The target was a phage gp6-like head-tail connector protein, from a family that helps join a bacteriophage's head to its tail. Its binding site lay mostly on helices, where acidic side chains sat among hydrophobic and neutral polar ones.

Target sequence: MNEIIQDLLIDIPKASPNKLELLIKRAINQINNYLNKNFSESDSIKNFKYAIEQIVLDTYLYQQSKQYKDGIVRITEGERSIEYKSTSSTGRVIFTDEVKAMLPTPYVRLMG

The binder was a nanobody of 112 residues, with this starting sequence: EVQLVESGGGLVQAGGSLRLSCVASGITISNHRMAWYRQPPGNERDWVATIFRGRTFYADSVKGRFTVSRDNAKNTLYLQMNSLEPEDTATYYCWDRYNQIWGQGTLVTVSS

Computed backbone of the complex, before any changes:
């Protein structure tokens, strides 16, 4: 946890460590959902550090944008290819194709 | 004044190679998350490659053919593109994630 917060503070030095920890936990939840497998916090950080950092960075920068402050949640329209179909509930993060390229192929939970 | 300027695009035959450059001015990019994106004609801007702290990540469509690198002394990001295919035809943009800045783009056309 502490190491990944320090890495992120290089990119976003004005962010609070408490805010970053919240976003890291949200990023881990999104990755677990995408992979169809529940990794622990320590295993997630160990295995997916760069993906977690990218999600947190993208989400923090989006939350500082005028679009987010005006209540708009579709940041993929008119700027760049960020995944439009990300969750819209509490705990929402930016989850892009760039991040998916940092992750393994999702595990199959249904069908053989 | 922060600015990114891409160059090195042009017309090339399938199977050929090009090296794109992105020169940064007004900032030092050595520690930034830098990326290449491309926009094929009539399509959305797609992620191509990312470099951060000596780690590189690639879209599946370019993996093994493209190499992103950085020259800190020249404050320049590179994209070496080998084994070019017609599907690689696009305007290529560099992106500084920290500053949220795009370059102007450089056009790459791959003829069959």
């Amino acid at each position: 946890m502490n190491e990944i917060i320090q890495d992120l503070l290089i990119d976003i030095p004005k962010a609070s460590p408490n805010k970053l920890e919240l976003l890291i936990k949200r990023a881990i939840n999104q990755i677990n959902n995408y992979l169809n497998k529940n990794f622990s916090e320590s295993d997630s950080i160990k295995n997916f550090k760069y993906a977690i950092e990218q999600i947190v960075l993208d989400t923090y920068l989006y939350q500082q944008s005028k679009q987010y402050k005006d209540g708009i949640v579709r940041i993929t329209e008119g700027e760049r290819s960020i995944e439009y179909k990300s969750t819209s509930s509490t705990g929402r993060v930016i989850f892009t194709d760039e991040v998916k390229a940092m992750l393994p192929t999702p595990y199959v939970r249904l069908m053989g | 004044e922060v600015q990114l300027v891409e160059s090195g695009g042009g017309l090339v035959q399938a199977g050929g190679s090009l090296r794109l450059s992105c020169v940064a001015s007004g900032i030092t990019i050595s520690n930034h998350r830098m990326a290449w994106y491309r926009q094929p004609p009539g399509n959305e801007r797609d992620w191509v490659a990312t470099i951060f702290r000596g780690r590189t990540f690639y879209a599946d469509s370019v993996k093994g053919r493209f190499t992103v690198s950085r020259d800190n002394a020249k404050n320049t990001l590179y994209l070496q593109m080998n084994s070019l295919e017609p599907e690689d035809t696009a305007t290529y943009y560099c992106w500084d994630r920290y500053n949220q800045i795009w370059g102007q783009g450089t056009l790459v056309t791959v003829s069959s």

Residues are numbered sequentially along each chain, without an antibody numbering scheme. At the start, all three binding loops (CDR1, CDR2 and CDR3) touched the target, as did the nanobody's framework residue Trp47. A script chose the substitutions and applied each trial to the best design so far, called the working design. However plausible they seem, all structures and binding effects here were computed, and none was measured.

## Trial 1: Arg33Met and Arg55Glu

In CDR1, Arg33 formed salt bridges with target Asp11 and Glu53 and touched Leu57, while Arg55 in CDR2 hydrogen-bonded to target Tyr50. With both replaced, predicted binding deteriorated, and the starting design stayed. No reliable binding arrangement emerged. Losing two positive charges and adding a negative one may have suited this acidic surface poorly, but neither substitution could be blamed alone.

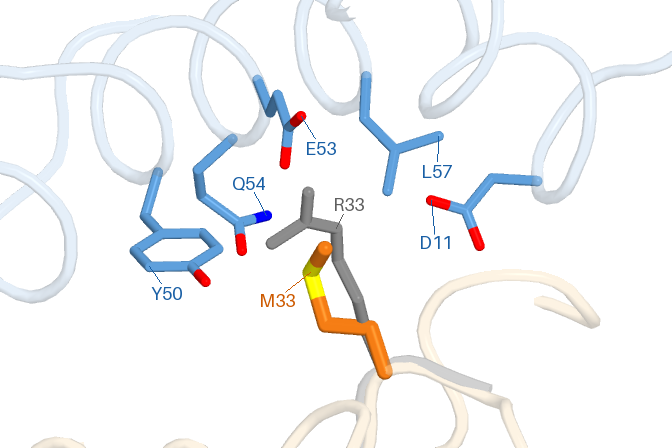
Arg33Met overlaid on the earlier pose, with the old side chain gray, the new one orange, and target residues including Asp11, Glu53 and Leu57 blue. Throughout, dashed lines are the polar contacts of just the one model drawn; the text follows the consensus of the predictions, so the two can differ.

## Trial 2: Arg33Ser

This substitution gave up the same salt bridges to target Asp11 and Glu53. The variant's predicted affinity was far higher, and it became the working design. Ser33 only grazed target Gln54, but its neighbors adjusted. Binder Phe52 met target Glu53, while binder Arg53 moved its salt bridge from target Asp7 to Asp11 and reached Tyr50. Removing a long side chain probably let CDR2 settle better, outweighing the lost charge pairs.

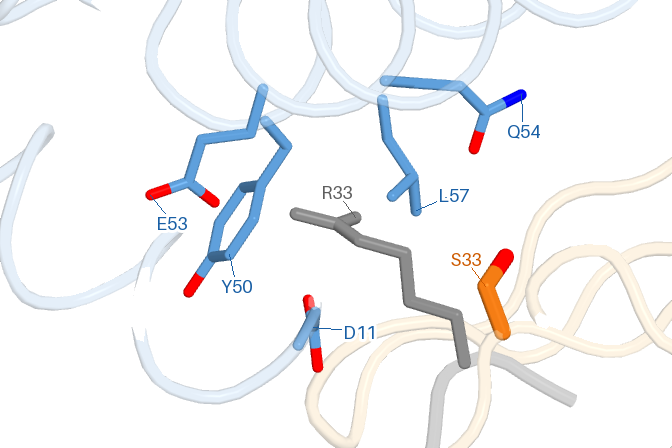
Arg33Ser beside target Asp11, Tyr50, Glu53, Gln54 and Leu57.

## Trial 3: Thr50Ser and Tyr98Phe

Thr50 in CDR2 hydrogen-bonded to target Glu98, and Tyr98 in CDR3 rested against target Asp11. The pair weakened predicted affinity and was dropped. Ser50 kept the hydrogen bond and Phe98 added contact with target Leu57, but binder Arg53 lost its packing against target Tyr50 and Glu53. That indirect loss may explain the decline.

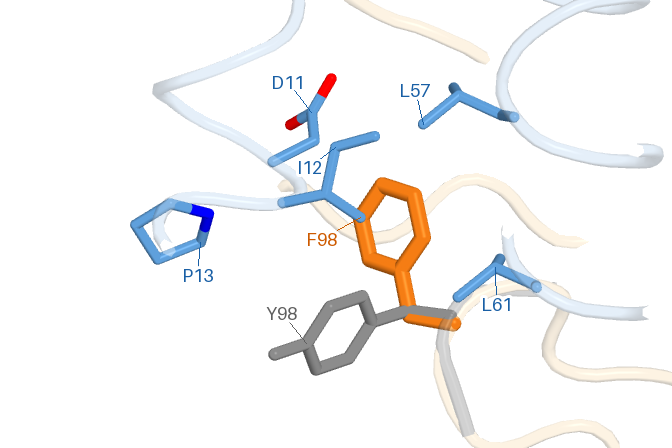
Tyr98Phe near target Asp11, Leu57 and Leu61.

## Trial 4: Phe52Pro and Arg97Phe

Phe52 in CDR2 lay against target Tyr50, Glu53 and Gln54. Arg97 in CDR3 touched target Gln54 and formed salt bridges with Asp58 and Glu98. Introduced together, the substitutions severely compromised computed affinity and were discarded. The binder could not be placed with confidence. Proline may have distorted CDR2, and phenylalanine could not pair with the two acids.

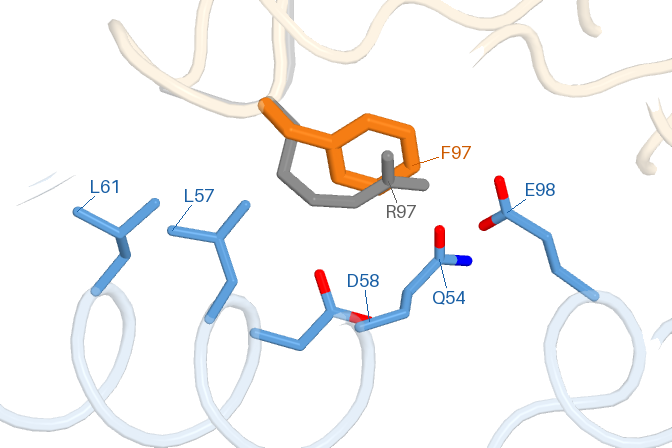
Arg97Phe overlaid on the earlier pose, near target Gln54, Asp58 and Glu98.

## Trial 5: Arg97Phe and Tyr98Thr

These substitutions replaced adjacent CDR3 residues, the arginine bridging target Asp58 and Glu98 and the tyrosine touching target Asp11. Introducing them was predicted to lower binding greatly, so neither was kept. The new contacts were uncertain. Arg97Phe was the likely culprit because the previous trial shared it, though it had yet to be separated from a partner.

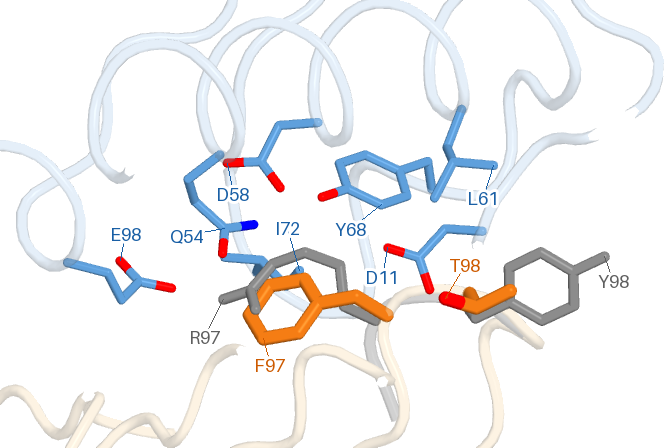
Arg97Phe and Tyr98Thr with target Asp11, Gln54, Asp58 and Glu98.

## Trial 6: Phe57Arg

Phe57 in CDR2 leaned on target Met102. With arginine there, modelled binding deteriorated sharply against the working design, which stood. No dependable pose was found. An aromatic ring and a methionine make a favorable nonpolar pairing, and a flexible, charged side chain probably could not reproduce it, even with acidic residues nearby.

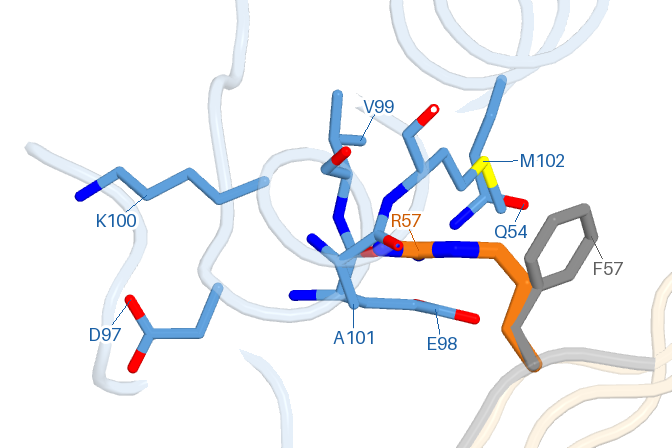
Phe57Arg overlaid on the earlier pose, near target Glu98, Ala101 and Met102.

## Trial 7: Arg97Phe

Binder Arg97, the partner of target Asp58 and Glu98, was now replaced on its own. The variant's computed affinity was far lower than the working design's, and it was set aside. Although its placement was unreliable, this substitution alone was enough for a large predicted loss, presumably because it removed both salt bridges.

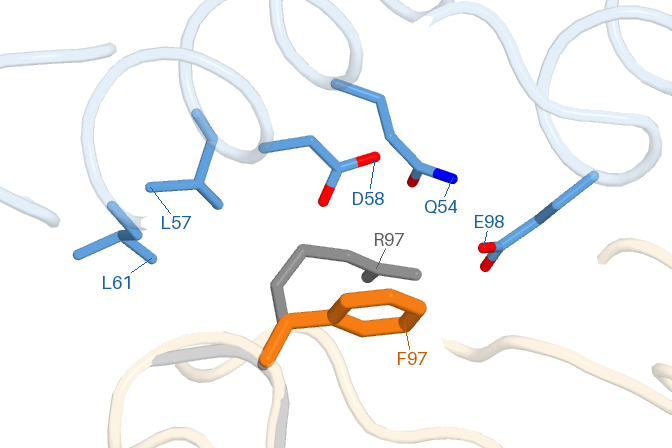
Arg97Phe overlaid on the earlier pose, among target Gln54, Leu57, Asp58, Leu61 and Glu98.

## Trial 8: Arg55Ala and Tyr98Arg

Binder Arg55 lay against target Tyr50, and binder Tyr98 against target Asp11. The pair improved predicted affinity, and both joined Ser33 in the working design. Ala55 still touched target Tyr50, Arg98 formed a salt bridge with target Asp11, and binder Arg97 gained a hydrogen bond to target Gln54. In effect, a positive charge had moved to where it had an acidic partner. That plausibly helped, although neither substitution was tested alone.

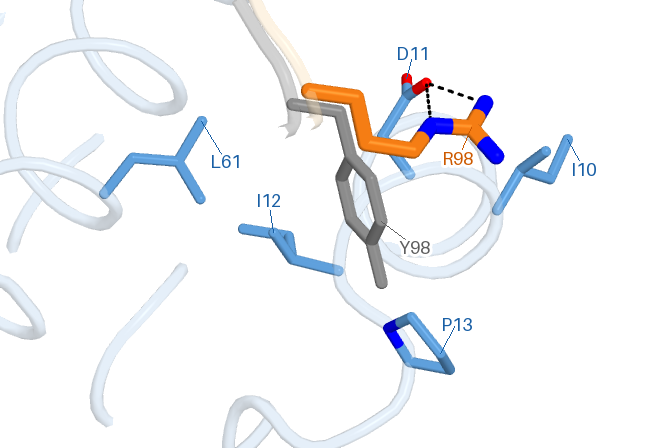
Tyr98Arg near target Ile10, Asp11 and Leu61.

## Trial 9: Phe57Tyr and Arg97Gln

Binder Phe57 now touched target Tyr50 and Met102, while binder Arg97 engaged target Gln54, Asp58 and Glu98. Placed in the working design, the substitutions gave a badly compromised predicted affinity and went no further. No trustworthy contacts could be read. Losing the arginine's charge might have sufficed, so the effect of tyrosine's extra hydroxyl remained unknown.

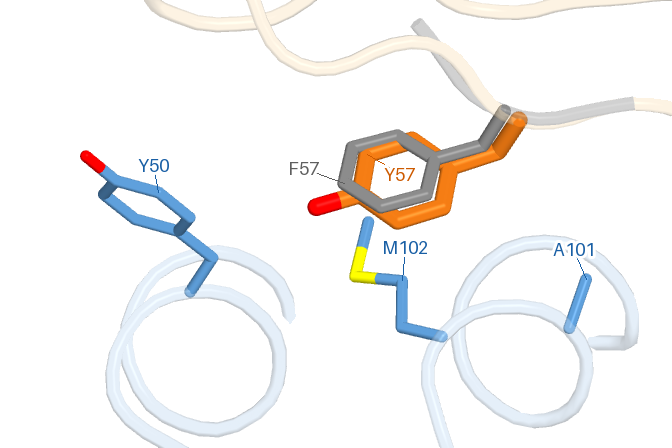
Phe57Tyr with target Tyr50, Ala101 and Met102.

## Trial 10: Arg97Leu

Leucine replaced the CDR3 arginine that bonded to target Gln54, Asp58 and Glu98. Introducing it was expected to lower binding, and arginine was retained. Leu97 nestled against target Leu57, Asp58 and Leu61. Elsewhere, binder Ser33 gained a hydrogen bond to target Gln54, and binder Arg98 gained one to the backbone of target Asp11. These additions apparently could not repay the arginine's lost polar interactions.

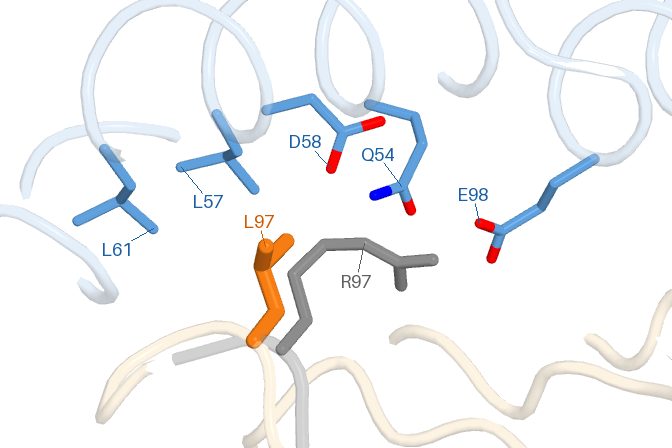
Arg97Leu among target Gln54, Leu57, Asp58, Leu61 and Glu98.

## Trial 11: Phe52Val

The ring of Phe52 in CDR2 now contacted target Tyr50, Glu53 and Leu57. With valine there, predicted binding improved, and the substitution was carried forward. Val52 kept only the Tyr50 contact. However, binder Ser33 hydrogen-bonded to target Gln54, binder Thr50 reached target Met102, and binder Arg53 returned its salt bridge from target Asp11 to Asp7. The smaller side chain may have let its neighbors fit more closely.

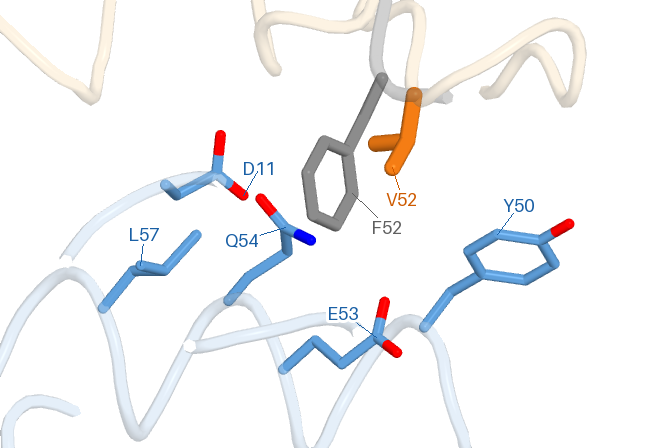
Phe52Val beside target Tyr50, Glu53, Gln54 and Leu57.

## Trial 12: Arg97Leu

This substitution was repeated with Val52 in place, where binder Arg97 touched target Leu57 as well as Gln54, Asp58 and Glu98. The variant's modelled affinity was far lower, and it was rejected. This time no credible pose emerged. The fit around valine may have depended more on the arginine, a reminder that a substitution's cost can vary with the surrounding sequence.

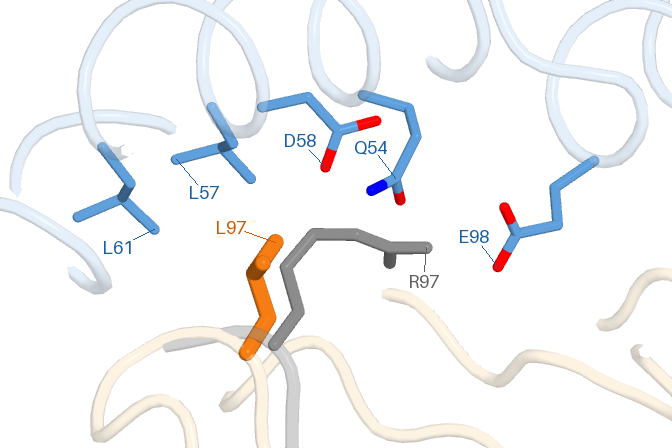
Arg97Leu with target Gln54, Leu57, Asp58 and Glu98.

## Trial 13: Ser33Gln

Ser33 in CDR1 hydrogen-bonded to target Gln54. Glutamine greatly weakened predicted affinity, so serine stayed. Gln33 merely brushed target Glu53, Gln54 and Leu57. Binder Tyr37 gained a hydrogen bond to target Glu98, but binder Arg97 lost its own to target Gln54, and binder Thr50 parted from target Met102. Like the original arginine, a longer side chain seemed to hinder the surrounding fit.

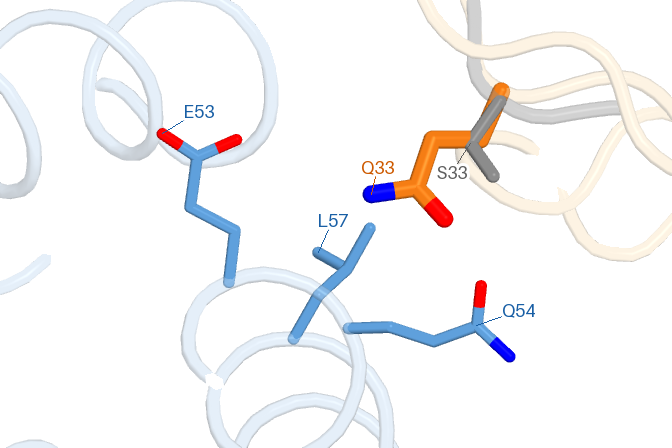
Ser33Gln beside target Glu53, Gln54 and Leu57.

## Trial 14: Phe57Trp

Phe57 in CDR2 sat against target Tyr50 and Met102. Introduced there, tryptophan gave a severely compromised computed affinity and was not adopted. It touched both of the same residues, but packing was lost between binder Thr50 and target Met102, and between binder Arg97 and target Gln54. The larger ring may have wedged the surfaces apart.

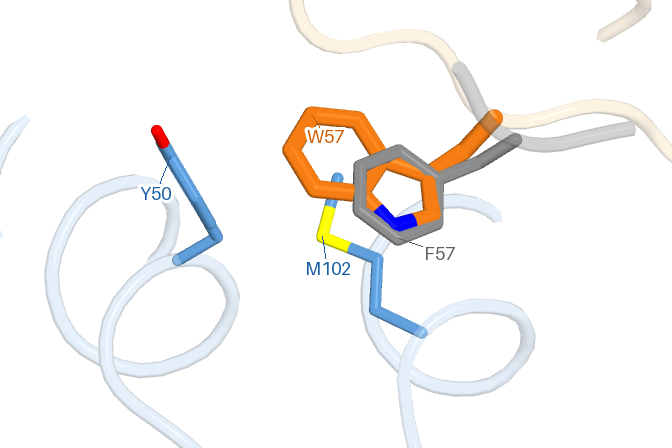
Phe57Trp beside target Tyr50 and Met102.

## Trial 15: Thr50Ile

Thr50 in CDR2 hydrogen-bonded to target Glu98 and touched Met102. Introducing isoleucine was predicted to lower binding steeply, and threonine remained. The modelled complex was too uncertain to interpret. Isoleucine shares threonine's branched shape but is larger and lacks the hydroxyl, so it probably crowded the glutamate while offering it no hydrogen bond.

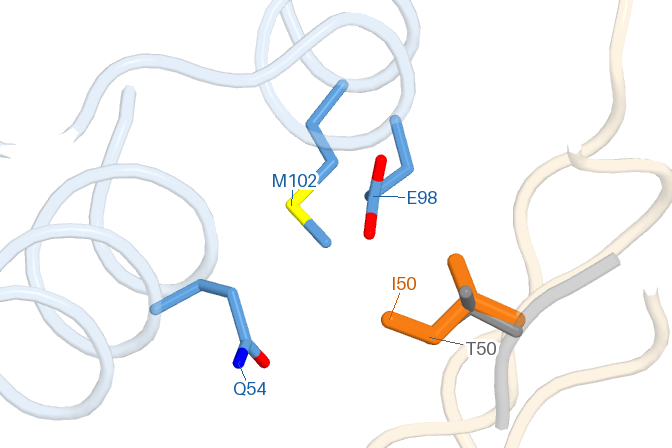
Thr50Ile with target Gln54, Glu98 and Met102.

## Trial 16: Phe57Gln

Glutamine replaced the CDR2 ring that rested on target Tyr50 and Met102. Predicted binding deteriorated greatly versus the working design, which was kept. The variant had no well-defined placement. A neutral polar side chain had now fared much like charged arginine, suggesting that the missing nonpolar ring was the common problem.

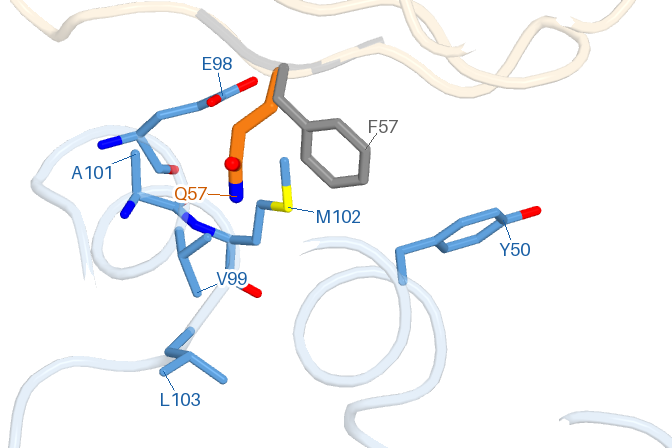
Phe57Gln overlaid on the earlier pose, near target Tyr50, Ala101 and Met102.

## Trial 17: Arg97Gln

Binder Arg97 still held its hydrogen bond to target Gln54 and its salt bridges to Asp58 and Glu98. The glutamine variant's expected affinity was far lower, leaving the working design unchanged. Its contacts could not be assigned reliably. Glutamine can donate hydrogen bonds but is shorter and uncharged, so arginine's reach and charge probably mattered.

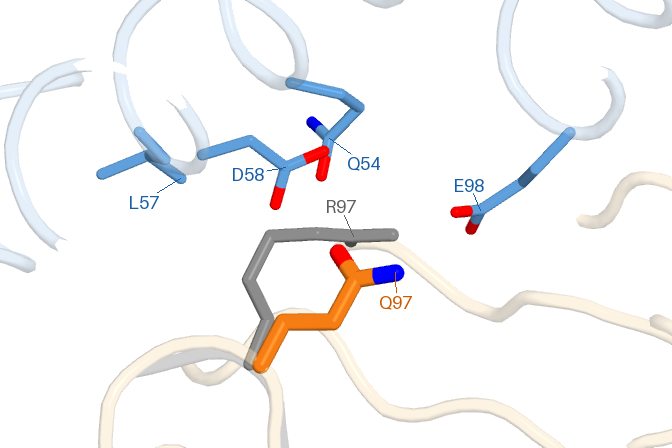
Arg97Gln overlaid on the earlier pose, near target Gln54, Leu57, Asp58 and Glu98.

## Trial 18: Phe57Val

Valine put a smaller hydrophobic group in place of the CDR2 ring facing target Tyr50 and Met102. It weakened predicted affinity severely and was dropped. No convincing pose was obtained. Hydrophobicity alone seemed insufficient, perhaps because valine was too short to span both target residues.

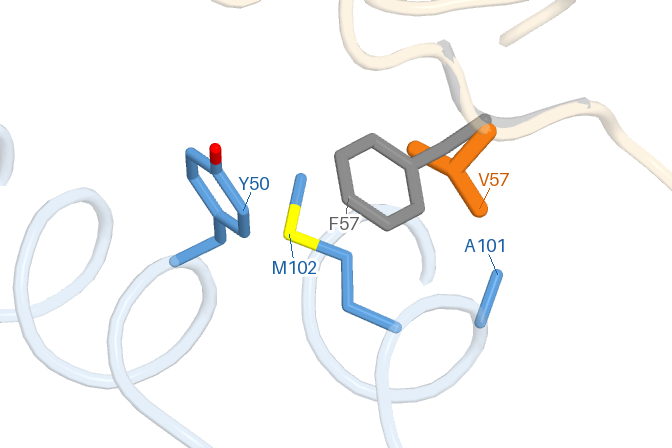
Phe57Val overlaid on the earlier pose, near target Tyr50, Ala101 and Met102.

## The final design

The best design was the one from trial 11, carrying Arg33Ser, Phe52Val, Arg55Ala and Tyr98Arg. It was predicted to bind far better than the starting nanobody, and its interface was modelled with moderate confidence.

Final sequence: EVQLVESGGGLVQAGGSLRLSCVASGITISNHSMAWYRQPPGNERDWVATIVRGATFYADSVKGRFTVSRDNAKNTLYLQMNSLEPEDTATYYCWDRRNQIWGQGTLVTVSS

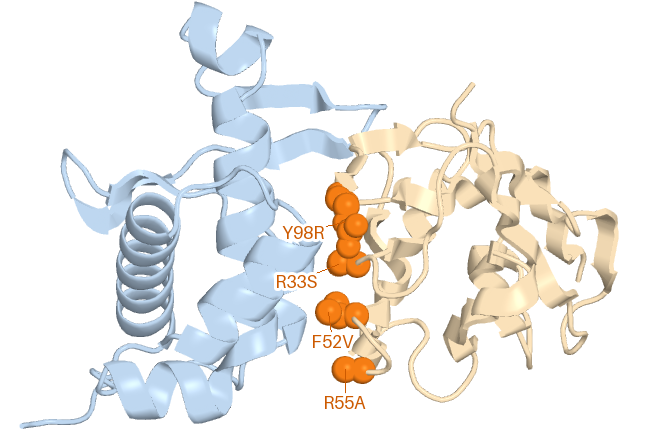
The whole final complex, with the target pale blue, the binder pale orange, and side chains that differ from the start shown as orange spheres.

## What this target wants from a binder

The predictions favored two anchors on the binder. One was arginine at position 97, pairing with target Asp58 and Glu98 and hydrogen-bonding to Gln54. The other was phenylalanine at position 57, covering target Tyr50 and Met102. Binder Thr50 supported them with a hydroxyl for target Glu98. Binder Arg53, paired with target Asp7 and Glu53, and framework Trp47, against target Glu98 and Ala101, also lay in the interface but were never varied.

Around these, the predictions favored small side chains, with serine at binder position 33 and valine at 52. Alanine at 55 and arginine at 98 were favored as a pair, although the final model showed Arg98 touching target Asp11 without the earlier salt bridge.

The predictions argued against uncharged residues at binder position 97, long side chains at 33, isoleucine at 50, and larger, smaller or polar replacements at 57. Positive charge appeared useful on this acidic surface where it could reach a partner without disturbing the fit of its neighbors.